# Designing a nanobody against a cupin domain-containing protein

The target is a cupin domain-containing protein from Pseudomonadota.

Target sequence: MRVLIQAVVLMALSTYAYAADTKIERMSHKVMESFSSDKLNWQDEPILPKGAKSVLLIGDPSKPGVFIVRLKFPANYQIPAHTHPYTEVITVLKGKLGNGMGQKLDASKGEILGAGDSFVLPDQHSHYVWTTDEETIV

Starting nanobody, numbered sequentially rather than by an antibody scheme: QVQLVESGGGLVQSGDSLRLSCTASGRDFDDFSMGWYRQAPGKRRELVADIGRYLWTNYADSVKGRFTISRDNTKDTVYLQMNSLKPEDTAVYYCNARDYYTKEDYWGKGTQVTVSS

Structure prediction before any mutation:
């Protein structure tokens, strides 16, 4: 069970690594990409418990580099403790997301994050998440 | 349309390690979540571990901490590293690919793993 990437600042990590390799003073691109939240092509996520949806916004998870995935969770949803092999940055866009560290989900020991809140999980660290009474987008 | 070929099974002793491999062909590997299932005689096929395109993983409780699933998309291959094997891990292990869009499952023919005490 995994939460890999939400609407997060992983682009900042890749952008940072990219900038370090190519130097930040390289000319910035003027091309903008934008994503309307009401036009995303949500897909069921078979790896997560039933009900989660995902959409890849940026990047290619099969290659080195940053990728960004948007996740949508129903209310009263839980993802048991899990790990992943890279740094994960999660920002809550709508709703509330519980997050706790450890090997077993215990909602009394985590914290609730609301819209605008973020957390960063280093690779190989076990954590779990849950939602409360509303649909949550991260 | 998708072909899955498992390898790496065999007979080992309790406490040993094995690494299973499954190579996919015929379709874009990134279209699938990949998984390992096992079936012991007289039992239903059960999920052992799976891994999505974003490298999210699930493990059966009985194998957590002992087994590790991974995928190498440059080789179209999913792996199952099985450490600290126990006799109850004895089963035929099947590779699975599940299409993200159609939700169809594809299965390999299986590879036998036997763990003697």

All structures and changes in binding described here are computed by a model, not measured at the bench.

## 1. Y100->Q + K103->G

Y100->Q + K103->G, both in the binder's CDR3 loop, is predicted to weaken binding relative to the starting design. The mutations remove an aromatic ring and a positive charge. The model cannot place either nanobody reliably on the target, so no contact explains the difference.

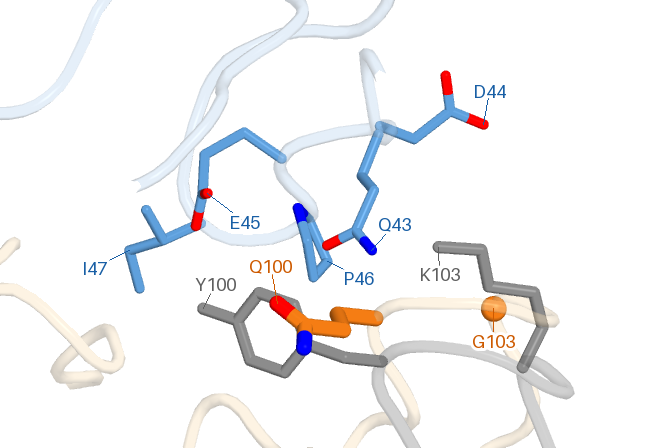
Y100->Q + K103->G, with old side chains in gray, new ones in orange and target residues Q43 to I47 in blue. Throughout, dashed lines are the polar contacts of just the one model drawn; only those that persist from model to model count as bonds in the text.

## 2. L55->Q + Y101->F

With L55->Q + Y101->F, the nanobody is less likely to bind than the starting design, by the model. Binder position 55 in CDR2 becomes polar, and position 101 in CDR3 loses its hydroxyl. The binding mode remains uncertain, and neither mutation is kept.

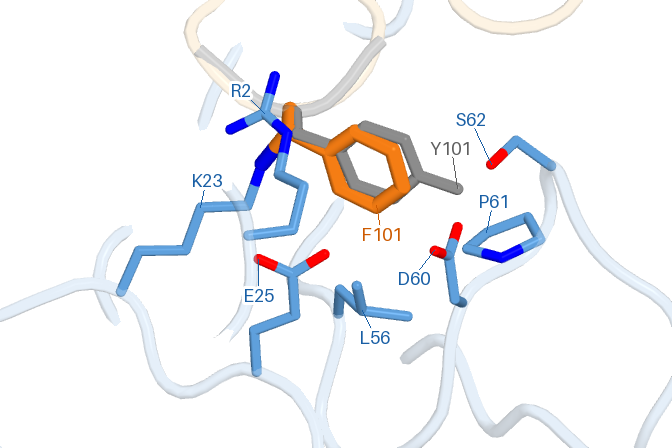
Y101->F with target K23, E25, D60 and P61, the old binder overlaid on the new pose.

## 3. D30->Y + Y54->M

D30->Y + Y54->M is computed to be unfavorable. The binder exchanges an acid for an aromatic ring in CDR1, and a ring for a flexible hydrophobic chain in CDR2. There is no dependable structure to interpret, and the starting design stays in place.

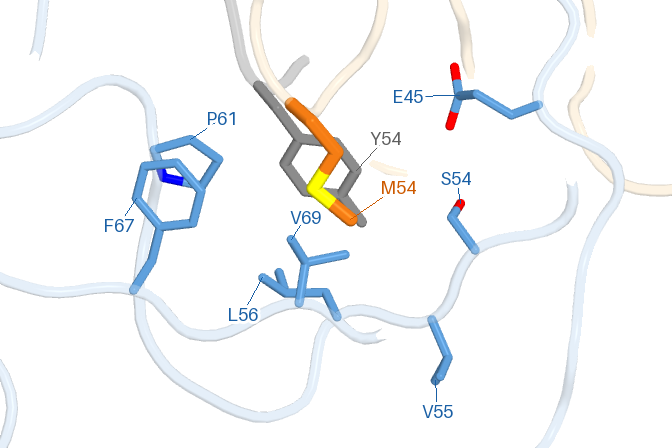
Y54->M with target L56, P61, F67 and V69.

## 4. I51->P + Y100->F

The design carrying I51->P + Y100->F is predicted to bind more weakly than the start. Proline restricts the binder's backbone at the beginning of CDR2, while phenylalanine removes a hydroxyl from CDR3. With the placement unresolved, the cause is unknown, and both mutations are dropped.

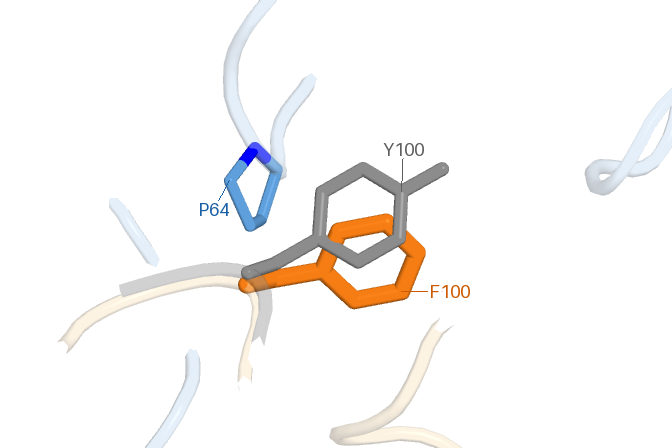
Y100->F with target P64, the old binder overlaid on the new pose.

## 5. T57->I + K103->G

T57->I + K103->G is predicted to impair binding and is not carried forward. The binder's CDR2 trades a hydroxyl-bearing side chain for a hydrophobic one, and CDR3 loses a lysine. The modelled complex is too uncertain to show which change matters.

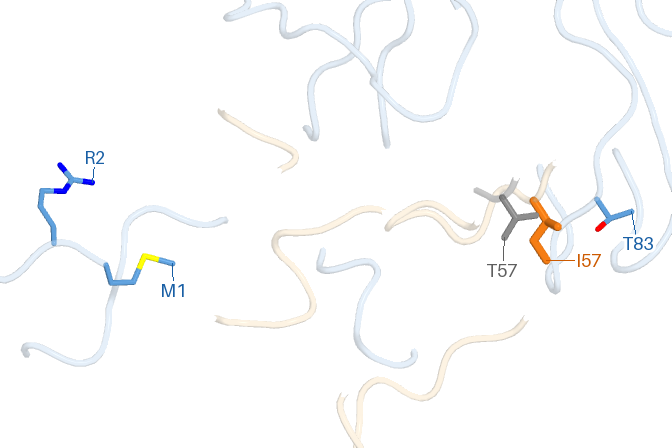
T57->I with target M1, R2 and T83.

## 6. S33->G + L55->M

By the model, S33->G + L55->M makes the nanobody less likely to bind. Glycine removes a small polar side chain from CDR1, and methionine keeps CDR2 position 55 hydrophobic but makes it more flexible. No trustworthy contacts emerge, and the start remains the best design so far.

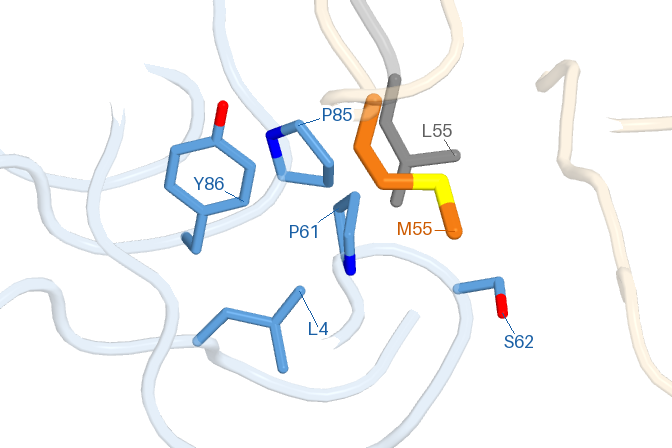
L55->M with target P61, S62, P85 and Y86.

## 7. N58->F + R98->K

N58->F + R98->K is predicted to strengthen binding greatly, and the nanobody now takes a well-defined position on the target. Binder F58 in CDR2 nestles against target I47, L48, I79, P80 and H82, while binder K98 in CDR3 rests on target P46.

The patch around F58 is largely hydrophobic, so a phenyl ring plausibly suits it much better than the polar amide of asparagine. The mutations arrive together, however, and the gain cannot be assigned to either alone. This becomes the best design so far.

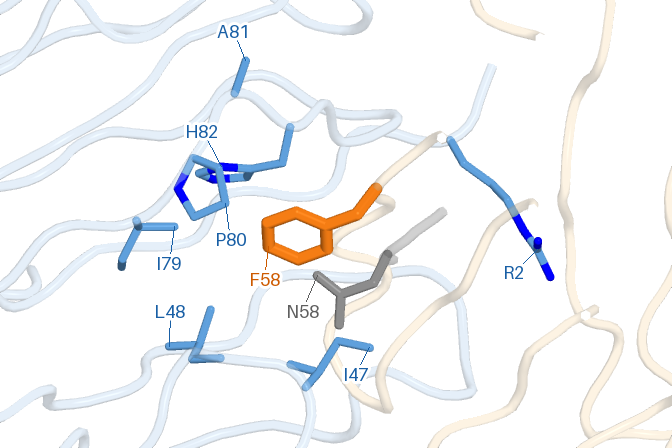
N58->F with target I47, L48, I79, P80 and H82.

## 8. S33->A + T57->R

Adding S33->A + T57->R gives a design that is predicted to bind more tightly. Binder position 33 touches target I47 as either serine or alanine. Binder position 57 keeps its backbone-to-backbone hydrogen bond with target T83 and a further hydrogen bond to that residue. Arginine gives up the threonine side chain's bond to the T83 backbone but reaches target Q124.

The longer reach may help, as may a less polar neighbor for I47. Both mutations are carried forward.

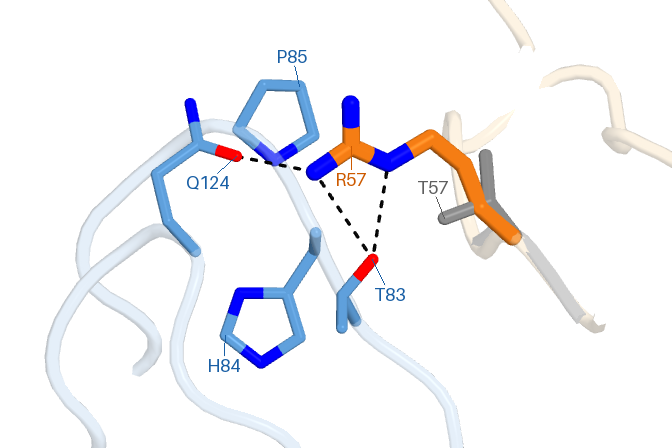
T57->R with target T83, H84, P85 and Q124.

## 9. F58->N + Y100->L

F58->N + Y100->L is computed to be strongly unfavorable and is discarded. In the best design so far, binder F58 covers the hydrophobic patch around target I47 and I79, and binder Y100 lies against target E45 and P46. With both rings gone, the model no longer settles on a binding mode. This fits an anchoring role for F58, although position 100 may contribute.

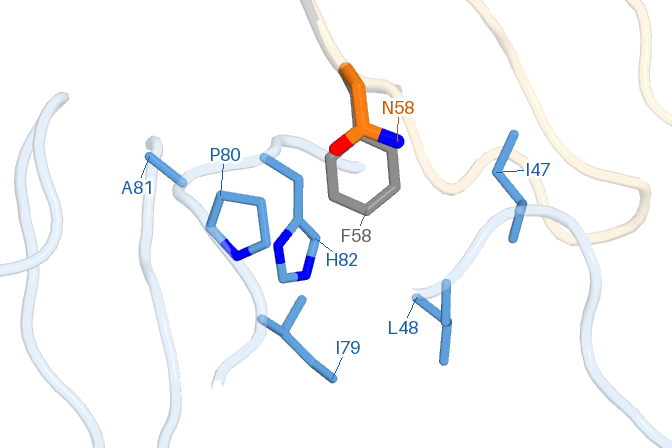
F58->N with target I47, L48, I79 and H82, the variant overlaid on the earlier design's pose.

## 10. F58->K + Y100->F

With F58->K + Y100->F, the nanobody is far less likely to bind, by the model, and its placement becomes uncertain. Lysine would bring a charge to the target's hydrophobic patch, which is probably costly. Binder position 100 also loses its hydroxyl near target E45. Neither mutation is kept.

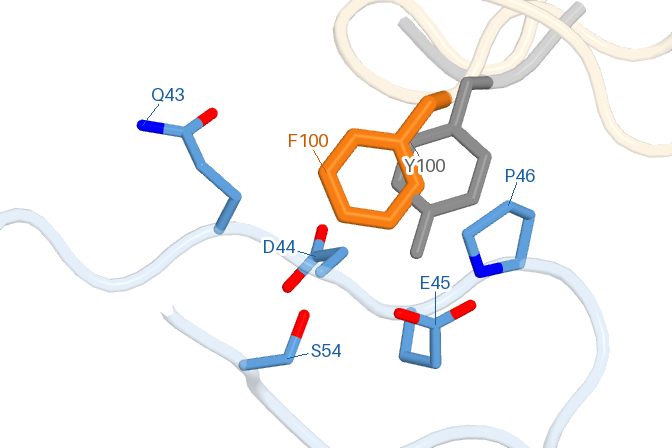
Y100->F with target Q43, D44, E45 and P46.

## 11. Y54->R + Y101->E

Y54->R + Y101->E is predicted to impair binding severely, and it leaves no reliable complex. Before the change, binder Y54 lies against target E45, L56, P61, F67 and V69, and its backbone hydrogen bonds to target Y86. Binder Y101 only grazes target Q43.

A charged arginine in the mostly nonpolar site of Y54 is the likelier problem, though this design does not separate the mutations. The best design so far is unchanged.

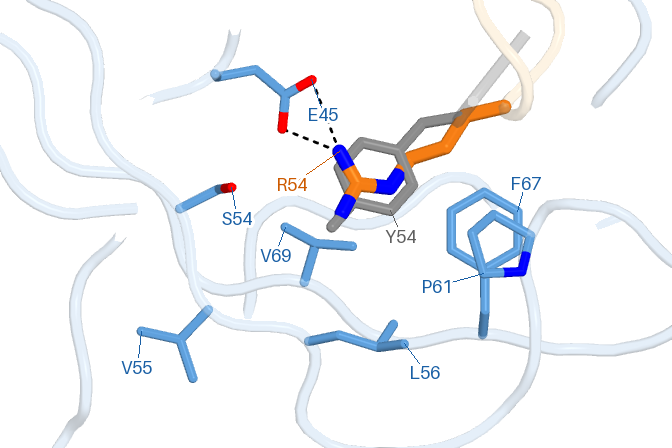
Y54->R with target E45, L56, P61, F67 and V69.

## 12. F58->W + Y100->K

The F58->W + Y100->K design is predicted to bind much more weakly and is set aside. Binder W58 still meets target I47, L48 and H82 and hydrogen bonds to the P80 backbone, but it loses I79. Binder K100 keeps target P46 and loses E45.

Nearby, binder W56 separates from target I47, and binder R57 loses its side-chain hydrogen bonds to target T83 and Q124. The larger ring may be pushing this stretch of CDR2 out of position.

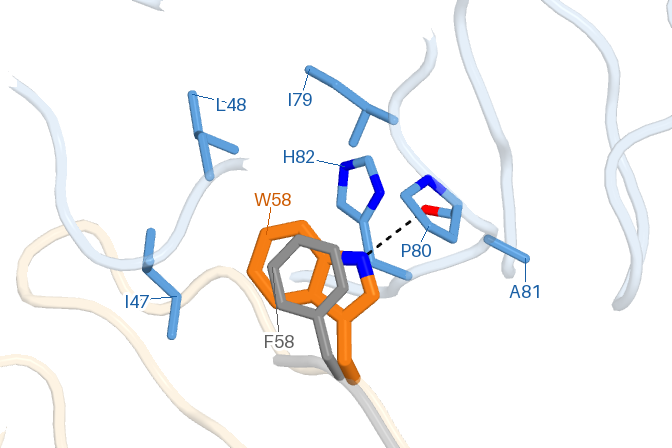
F58->W with target I47, L48, I79, P80 and H82.

## 13. Y54->L + Y100->L

Y54->L + Y100->L is predicted to weaken binding sharply, so both tyrosines stay. Binder L54 retains target P61, V69 and the backbone bond to Y86, but no longer reaches E45, L56 or F67. Binder L100 touches only target P46, and binder W56 loses target I47.

Leucine seems too small to replace tyrosine at one or both sites. Because a defined complex survives with L100 here, its loss in design 9 points more toward F58->N.

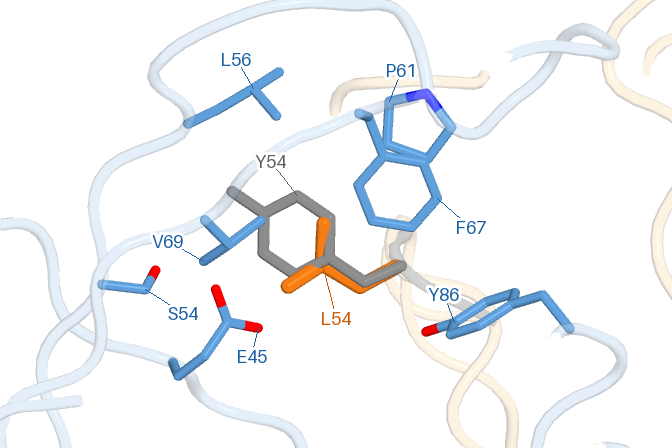
Y54->L with target L56, P61, F67, V69 and Y86.

## 14. F58->Y + Y100->F

F58->Y + Y100->F is computed to be highly unfavorable, and the model can no longer place the nanobody with confidence. The binder merely gains a hydroxyl at 58 and loses one at 100. The target's hydrophobic patch may have no room for that polar group, or the Y100 hydroxyl may matter, and there are no contacts to decide between them. Design 8 remains the best so far.

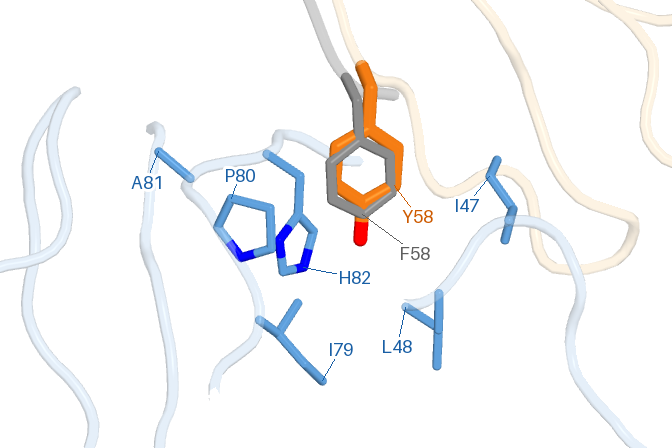
F58->Y with target I47, L48, I79, P80 and H82.

## 15. D30->L + R57->Q

D30->L + R57->Q is predicted to improve binding. Where binder D30 only brushes target S62, L30 sits against target R26, P61 and S62. Binder Q57 loses the bond to target Q124, but keeps the hydrogen bonds to T83 and now packs against it too.

Elsewhere, binder D28 gains salt bridges with target K23 and R26, and binder R53 meets target I24. Leucine may seat CDR1 so that these charges can pair, although glutamine could share in the gain. Both mutations join the best design so far.

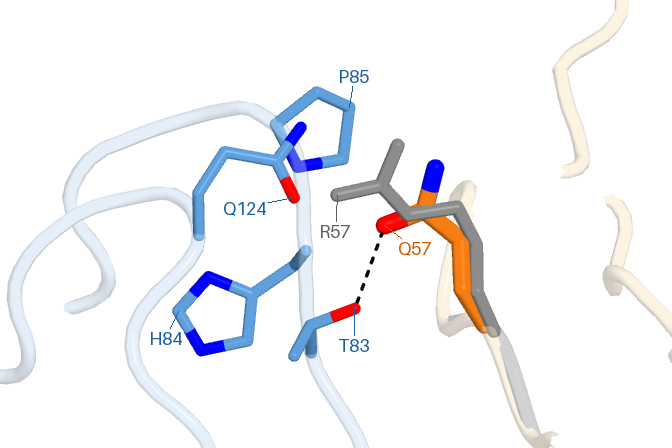
R57->Q with target T83, H84, P85 and Q124.

## 16. D28->N + F58->M

D28->N + F58->M leaves the nanobody much less likely to bind, by the model. Neutral binder N28 forfeits the salt bridges to target K23 and R26 and finds no lasting partner, while binder M58 touches only H82 of the target patch.

Binder D31 also loses its salt bridge to target K23, and binder L30 and R53 part from target R26 and I24, respectively. A new contact between binder Y101 and target Q43 evidently does not compensate. Lost charge pairing and poorer hydrophobic coverage may both count, and the design is dropped.

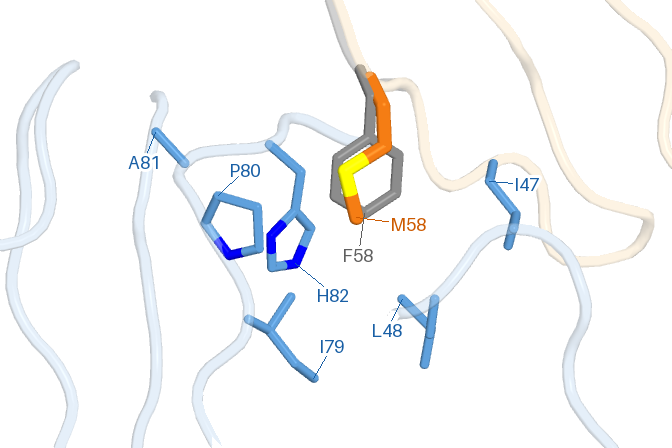
F58->M with target I47, L48, I79, P80 and H82.

## 17. L30->S + Q57->I

With L30->S + Q57->I, the design is predicted to bind more weakly. Binder S30 makes only glancing contact with target S62, and binder I57 keeps just the backbone bond to target T83. The salt bridges from binder D28 and D31 disappear, although binder Y54 regains target E45.

This fits the idea that leucine at 30 steadies CDR1, and that position 57 benefits from a side chain able to hydrogen bond. Neither mutation is retained.

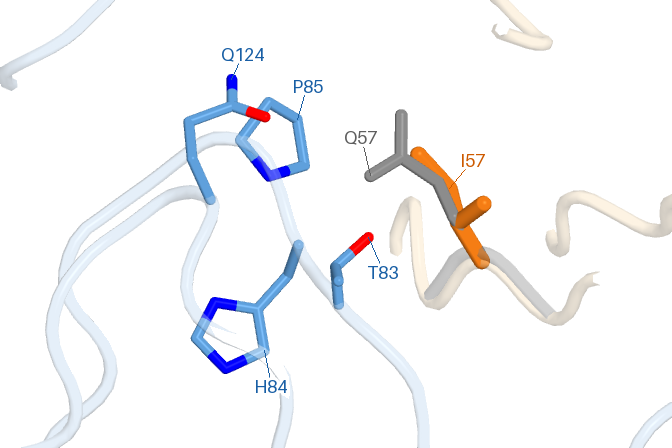
Q57->I with target T83, H84, P85 and Q124.

## 18. R53->H + Y54->R

R53->H + Y54->R is predicted to weaken binding greatly and is not kept. Beforehand, binder R53 leans on target I24, and binder Y54 covers target L56, P61, F67 and V69. Afterward, no binding mode is reliable. Design 11 shares both Y54->R and this result, which suggests that the nonpolar site tolerates arginine poorly.

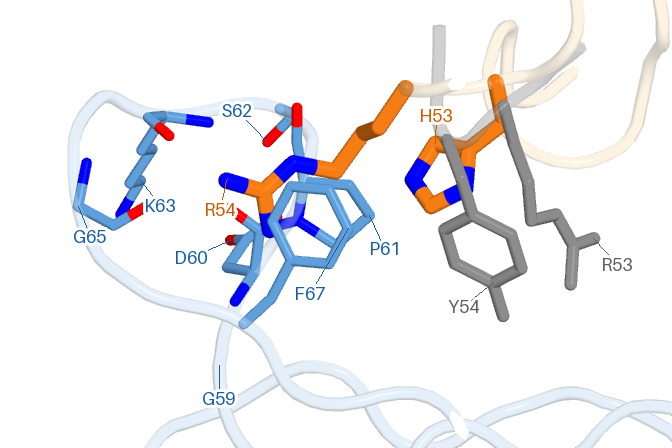
R53->H + Y54->R with target D60, P61, S62 and F67, the variant overlaid on the earlier design's pose.

## The final design and what the target wants

The best design overall is design 15, which carries D30->L + S33->A + T57->Q + N58->F + R98->K. It is predicted to bind far more tightly than the start, through a confidently modelled interface.

Final sequence: QVQLVESGGGLVQSGDSLRLSCTASGRDFLDFAMGWYRQAPGKRRELVADIGRYLWQFYADSVKGRFTISRDNTKDTVYLQMNSLKPEDTAVYYCNAKDYYTKEDYWGKGTQVTVSS

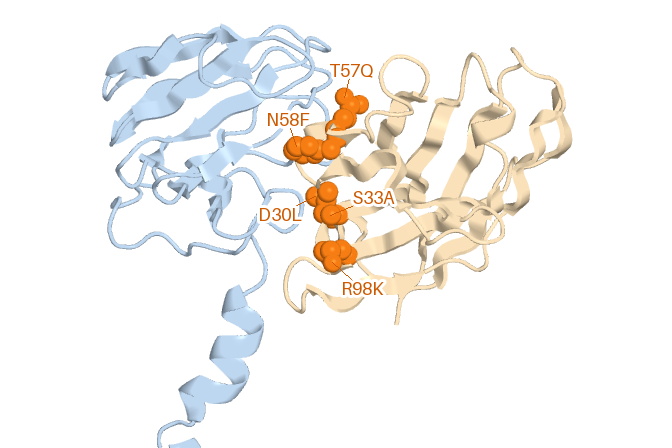
The whole final complex, with the target in pale blue, the binder in pale orange and side chains that differ from the start as orange spheres.

The predictions favor an interface built around aromatic residues in the binder's CDR2. Phenylalanine at 58 suits the patch formed by target I47, L48, I79, P80 and H82, and tyrosine at 54 suits target L56, P61, F67 and V69. Between them, binder W56, which is never mutated, packs against the target and hydrogen bonds to its Y86 and E88. Binder position 57 does best with a hydrogen-bonding side chain, such as glutamine, facing target T83.

Around this core, the model favors leucine at binder position 30, with acids at 28 and 31 facing the basic patch of target K23 and R26. In CDR3, the favored design has K98 on target P46, Y100 hydrogen bonded to target E45, and K103 paired with target D44.

The predictions argue against charged or smaller residues at binder positions 54 and 58, and against small polar residues at 30 or a neutral one at 28. Even designs with tyrosine or tryptophan at 58 fare much worse, as does every design that replaces Y100 once the binding mode is defined. Since all mutations come in pairs, each of these single-position preferences is an inference.